Q: How can a nanobody grip a surface where charged side chains lie among hydrophobic ones, spread over strands and loops? That is the problem at this site on Candida Replication factor A protein 3.

The target is: MSKIILIPSSLPQEYPDASISTPQRLRILAQVRQYIIHESTIIIDKVPTVTSQQSTPVKVDIFSGVVPGTIVNIDALYDGDTINPVEIYEVNGANFTPDNLQLIED

The starting nanobody is: EVQLLESGGGEVQPGGSLRLSCAASGFTFSDNTMSWYRQAPGKQREWVSVITKRGSTNYAESVKGRFTISRDNAKNTLYLQMSSLRAEDTAVYYCAVNSITPSHRVSPAWGQGTLVTVKP

Backbone model:
């Protein structure tokens, strides 16, 4: 079972060796803060109900729109600079708390 | 409107090779991550490979070492070079990019597919 990333802004520290030639395949649970349609990107950050740890917004390259406020599960390729989704799907955020996060994995 | 047109499928013997192409239009090809998927009869569609706009690649374990994804941004074309083909590689192969939807749901845009059949 892969580790789920709850703090997208921590990726540079968690995966300092990620690069274009050695990308990291990751699963990210995050909330969409903004969709920038003319750049084909979304801005994501932590899901507040899942963790109180500090986080800052992170840009994700995406070619389809996601409504701000939506919680997404992202199967991504991280190359040390950008998060590149392989698949994204919407998840029901009303069910997430720190205590029940494991239900996503299992 | 996003258009993806796969080609290059056909019949091949085990151990053979094929090169699939996907002609893309209706979006800025060079700015987008592109993927190949496949669907065998009676099975769910499965991810095969991905190439990012910066050139990073990744492969399903079942095809690693045998398939190579590549892209030509000048031609707006995605490729999948398939080698050492096996019977379990028989499937319809789809080129994909996620598209913007009116309902604001994230979903991939798919081509029509090209059939690859590996026969004895």

A: It has to cover nonpolar surface while giving buried polar groups partners to replace water. All structures and binding changes here are predictions, not measurements. Numbering runs sequentially along each chain, without an antibody scheme.

Q: What does p.Arg54Asn do in the binder's CDR2?

A: Computed binding goes down sharply, so the starting design remains the current lead. Arg54 lies against target Ile20 and forms salt bridges with Asp79 and Asp81. Short, neutral asparagine probably cannot replace that pairing, and the mutant has no reliable pose.

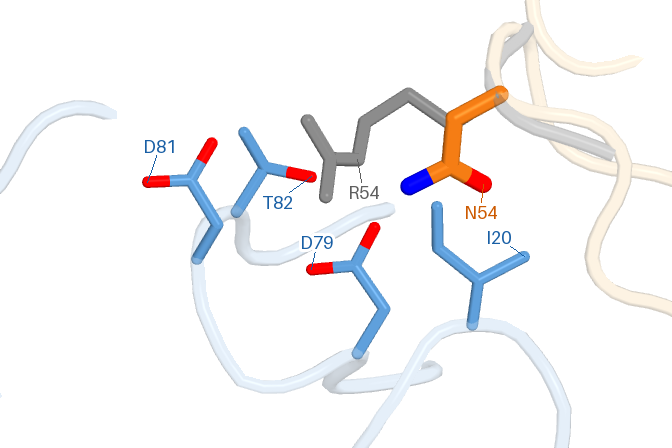
Here p.Arg54Asn is laid onto the earlier pose, with the old side chain gray, the new one orange, and target Ile20, Asp79 and Asp81 blue. Each close-up shows one of several predicted models, with close polar atoms joined by dashes; only those that persist from model to model count as bonds in the text.

Q: And p.Thr52Val in CDR2 with p.Asn98Gln in CDR3?

A: The pair is predicted to stabilize the complex and becomes the current lead. Val52 keeps threonine's contacts with target Leu77 and Asn84, perhaps suiting the leucine better. Asn98 touches target Phe63; the longer Gln98 also hydrogen-bonds to its backbone and reaches Ile62 and Pro85. Either edit could be responsible.

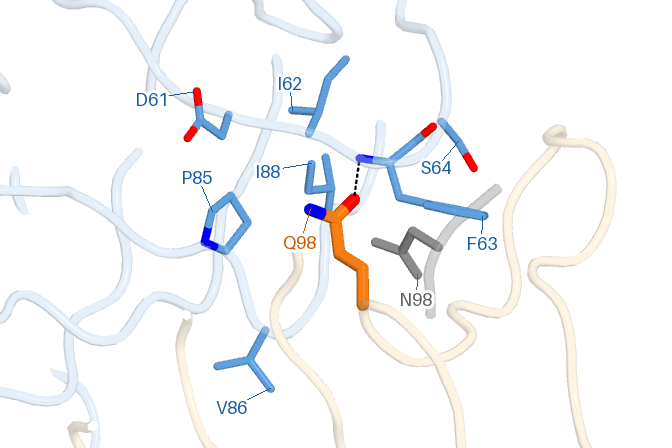
The p.Asn98Gln edit appears with target Ile62, Phe63 and Pro85.

Q: How about p.Val97Lys with p.Gln98Arg in CDR3?

A: The predicted effect is strongly negative. Val97 and Gln98 both rest against target Phe63, and the mutant cannot be placed with confidence. Adjacent positive charges may suit that hydrophobic patch poorly.

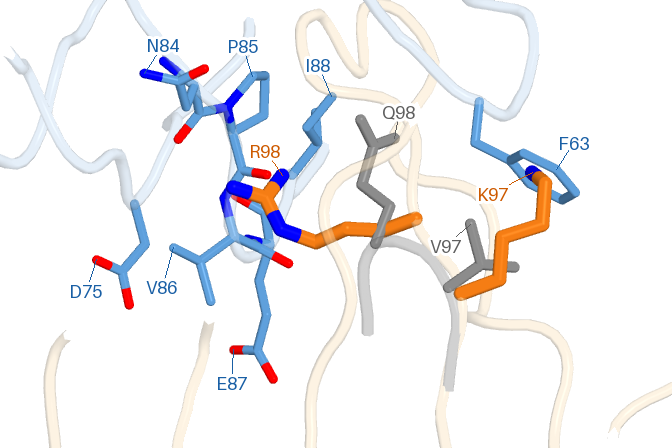
Overlaid on the earlier pose, p.Val97Lys and p.Gln98Arg appear with target Phe63 and Pro85.

Q: What happens with p.Val52Gln and p.Ser56Tyr in CDR2?

A: This mutant underperforms in silico. Val52 normally meets target Leu77 and Asn84, and Ser56 meets Ile20 and Pro23. The nanobody now sits differently: Gln52 hydrogen-bonds to target Glu90 and the Val91 and Gly93 backbones, and Tyr56 to the Gly69 backbone. The larger side chains may not fit the original site.

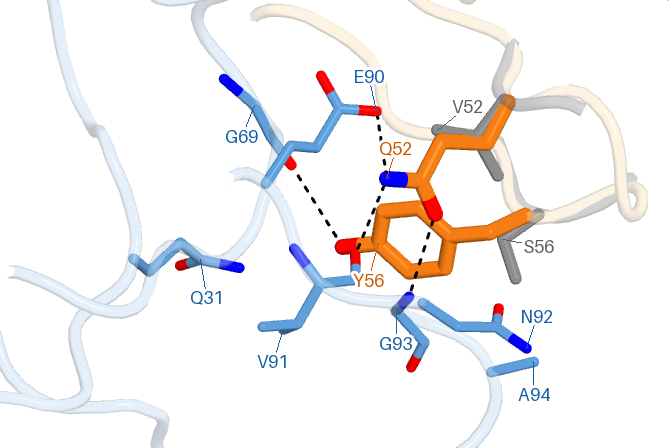
With the old binder laid onto the new pose, p.Val52Gln and p.Ser56Tyr appear beside target Gly69, Glu90 and Gly93.

Q: And p.Arg54Glu?

A: It is expected to reduce affinity greatly. No dependable pose emerges, plausibly because glutamate repels target Asp79 and Asp81, which arginine attracts.

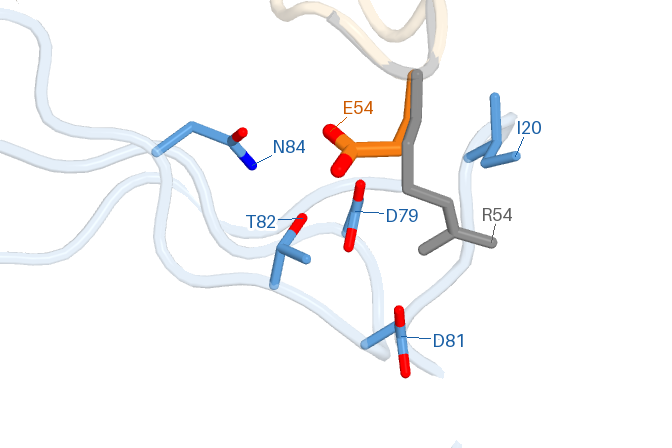
On the earlier pose, p.Arg54Glu is overlaid near target Asp79 and Asp81.

Q: What about p.Asn58Ile in CDR2 with p.Arg105Phe in CDR3?

A: Computed binding goes down steeply. Ile58 touches target Arg25 and Leu77 but lacks asparagine's hydrogen bond to Arg25. Phe105 lies against target Glu90, giving up arginine's hydrogen bond to the Gly65 backbone. Either polar loss could matter.

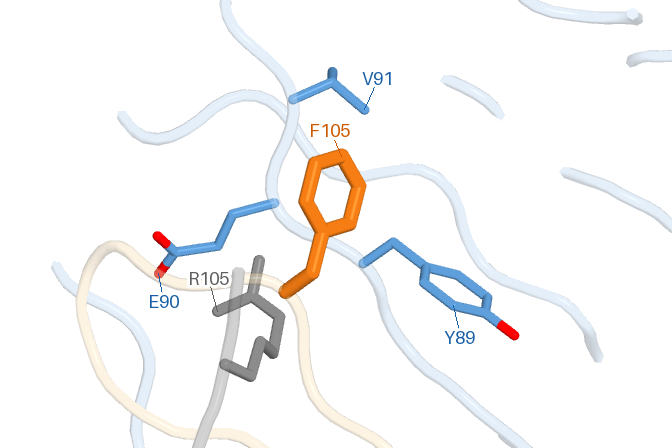
The p.Arg105Phe edit appears near target Glu90, with the old binder laid onto the new pose.

Q: How does p.Ser56Ala fare?

A: It is expected to enhance affinity and joins the current lead. Alanine loses serine's hydrogen bond to the target Ile20 backbone but still nestles against Ile20 and Pro23. Beside these nonpolar residues, that bond may not repay the cost of stripping water from a hydroxyl.

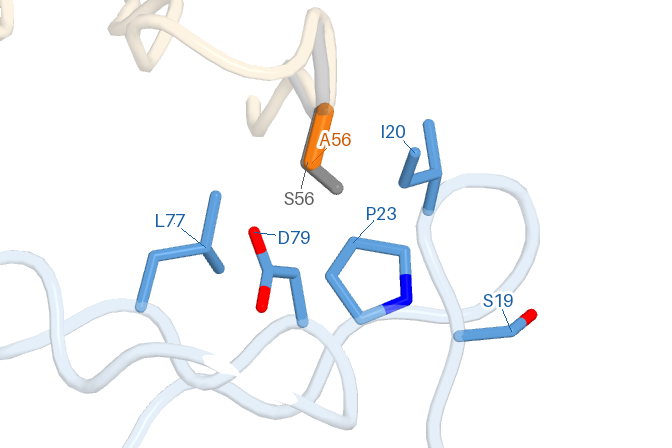
The p.Ser56Ala edit is shown with target Ile20 and Pro23.

Q: And p.Arg54Glu with p.Pro102Ile in CDR3?

A: They are predicted to destabilize the complex severely. Arg54 pairs with the target aspartates and Pro102 leans on target Tyr89, whereas the mutant has no trustworthy placement. The charge reversal is damaging by itself, so the part played by Ile102 is unclear.

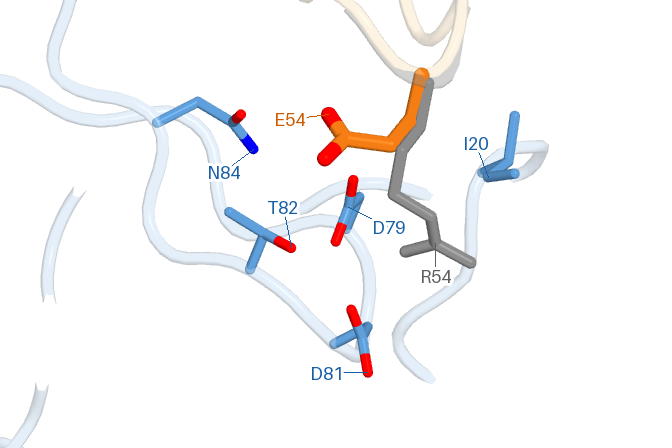
Target Ile20, Asp79 and Asp81 accompany p.Arg54Glu, superimposed on the earlier pose.

Q: What of p.Val97Lys with p.Ser103Asn in CDR3?

A: The mutant underperforms badly in silico. Unlike valine, Lys97 only grazes target Phe63, which trades binder Val2, Phe27 and Gln98 for Asp31 and Asn32. Asn103 loses serine's hydrogen bond to the target Glu90 backbone. Both disturbances may contribute.

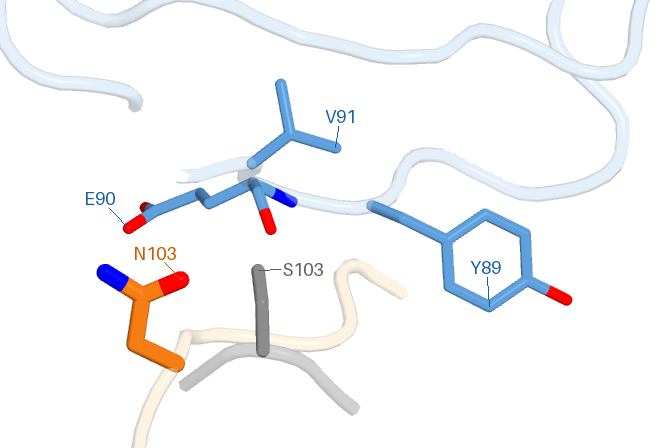
The p.Ser103Asn edit is drawn with target Glu90 and Val91.

Q: And p.Thr101Leu in the same loop?

A: Computed binding is essentially unchanged, and the current lead keeps threonine. Either residue touches target Tyr89 and makes a backbone-to-backbone hydrogen bond with Ile88, which may explain the tolerance.

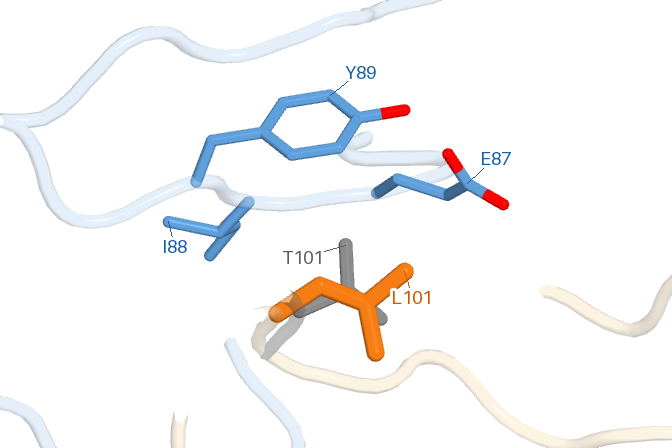
Target Ile88 and Tyr89 are shown beside p.Thr101Leu.

Q: What do p.Val52Phe and p.Gln98Ile do?

A: Their predicted effect is very negative. Phenylalanine may crowd valine's spot by target Leu77 and Asn84, while isoleucine's side chain cannot hydrogen-bond to the Phe63 backbone. Without a credible pose, both explanations are tentative.

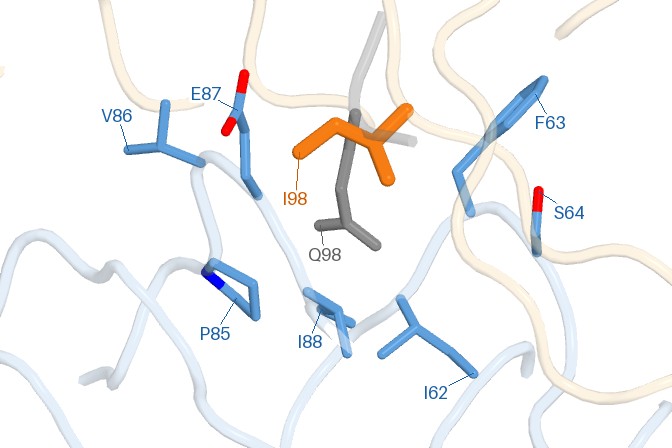
Laid onto the earlier pose, p.Gln98Ile appears with target Ile62, Phe63 and Pro85.

Q: How about p.Asn58Tyr?

A: It is predicted to destabilize the complex greatly. Asn58 hydrogen-bonds to target Arg25 and touches Leu77. The mutant's position is uncertain, perhaps because the ring is too large for that space.

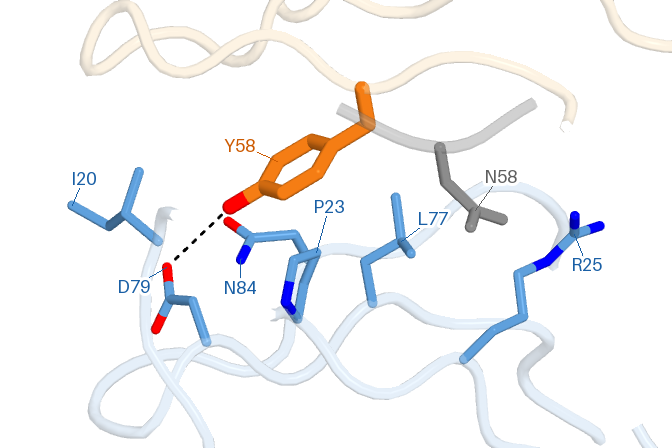
The p.Asn58Tyr edit is shown with target Arg25 and Leu77.

Q: And p.Arg54Lys with p.Gln98Ile?

A: Together they are expected to reduce affinity sharply. Lys54 retains target Ile20 and the Asp81 salt bridge but loses Asp79, suggesting that arginine's broad tip spans the aspartates better. Ile98 leaves glutamine's site around target Phe63 for Glu87 and Ile88. The effects cannot be separated.

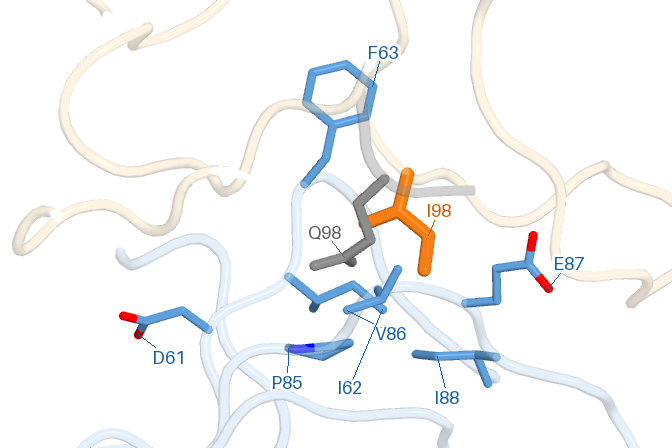
Target Phe63, Glu87 and Ile88 accompany p.Gln98Ile.

Q: What about p.Asn58Asp with p.Gln98Gly?

A: Computed binding goes up, making this the current lead. Asp58 turns the hydrogen bond with target Arg25 into a salt bridge and keeps Leu77. Gly98 gives up glutamine's contacts, scarcely brushing Phe63. Elsewhere, binder Trp47 gains target Val86, and binder Ile100 loses Ser64. The charge pair is a plausible cause, but neither edit is isolated.

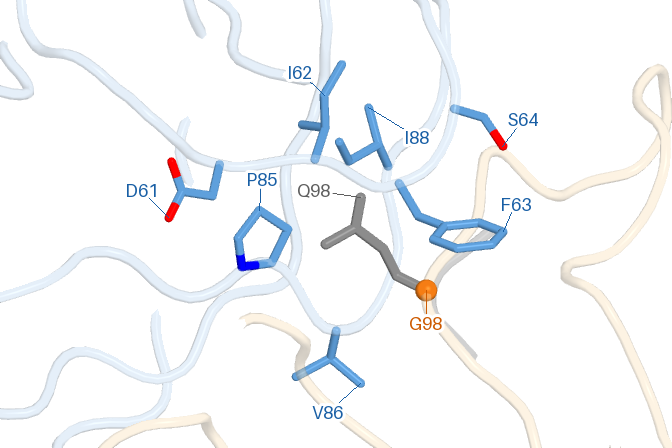
The p.Gln98Gly edit appears with target Ile62, Phe63 and Pro85.

Q: And p.Val97Lys with p.His104Gly in CDR3?

A: This mutant underperforms by a wide margin in silico. Lys97 touches target Phe63 as valine does, but binder Phe27 loses that ring. Binder Arg54 gains a hydrogen bond to the Asp79 backbone. Neither histidine nor glycine at 104 contacts the target steadily, though glycine could loosen the loop.

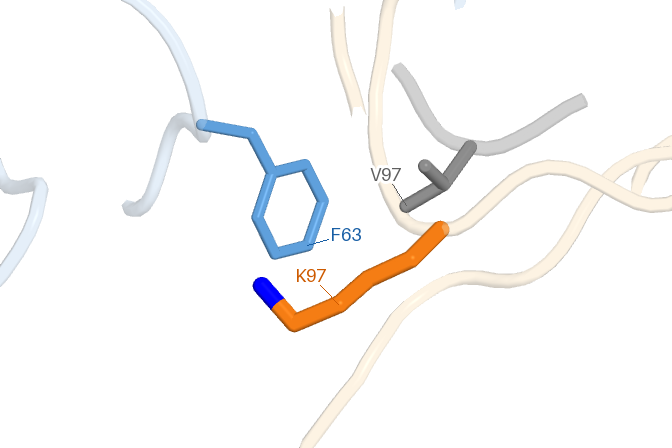
The p.Val97Lys edit is drawn beside target Phe63.

Q: How does p.Val97Lys fare with p.Ile100Leu?

A: The predicted effect is large and negative. Leu100 gains a backbone-to-backbone hydrogen bond with target Ile88, which Ile100 hardly reaches. Lys97 keeps target Phe63, but binder Phe27 again loses it. Every mutant containing Lys97 fares poorly, which implicates lysine, although it never appears alone.

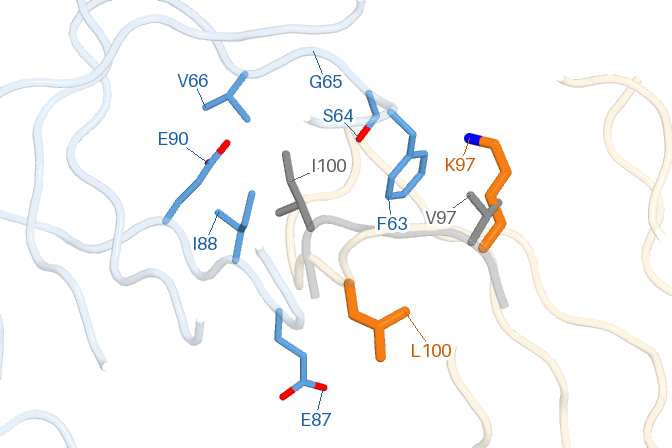
Target Phe63 and Ile88 are shown with p.Val97Lys and p.Ile100Leu.

Q: What about p.Phe27Val in CDR1 with p.Lys53Arg in CDR2?

A: Computed binding goes down. Val27 barely reaches target Phe63, against which Phe27 rests, and Arg53 loses lysine's salt bridge to target Asp61 despite keeping the charge. Added contact between binder Tyr37 and target Glu87 apparently does not compensate.

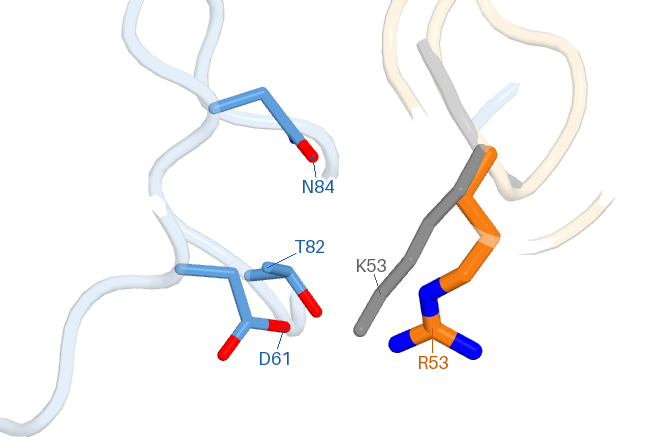
The p.Lys53Arg edit appears with target Asp61 and Thr82.

Q: Which design is best overall?

A: The one carrying p.Thr52Val, p.Ser56Ala, p.Asn58Asp and p.Asn98Gly, which far outperforms the start in silico and has a confidently modelled interface.

Its sequence is: EVQLLESGGGEVQPGGSLRLSCAASGFTFSDNTMSWYRQAPGKQREWVSVIVKRGATDYAESVKGRFTISRDNAKNTLYLQMSSLRAEDTAVYYCAVGSITPSHRVSPAWGQGTLVTVKP

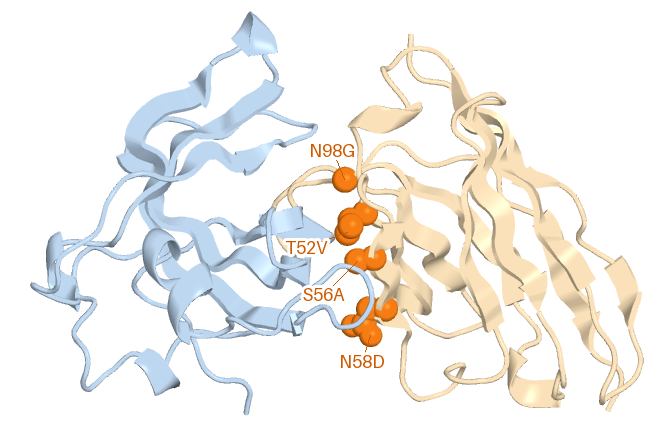
The whole final complex shows the target pale blue, the binder pale orange, and side chains differing from the start as orange spheres.

Q: What does this target want from a binder?

A: The predictions favor matched charges in CDR2: Arg54 for target Asp79 and Asp81, Lys53 for Asp61, and Asp58 for Arg25. Between these they favor small nonpolar side chains, with Val52 against target Leu77 and Ala56 against Ile20 and Pro23.

Binder Val2, Phe27 and Val97 give target Phe63 hydrophobic cover, while position 98 can do without a side chain, at least alongside Asp58. Framework Trp47 and Val50 cover target Val86, and Tyr37 hydrogen-bonds to Glu87. In CDR3, Pro102 meets target Tyr89 and Arg105 pairs with Glu90.

The predictions disfavor removing or reversing the charge at binder position 54 and placing a large ring at 58. Less certainly, because the evidence comes from paired edits, they argue against lysine at 97, bulk at 52 or 56, and treating lysine and arginine as interchangeable.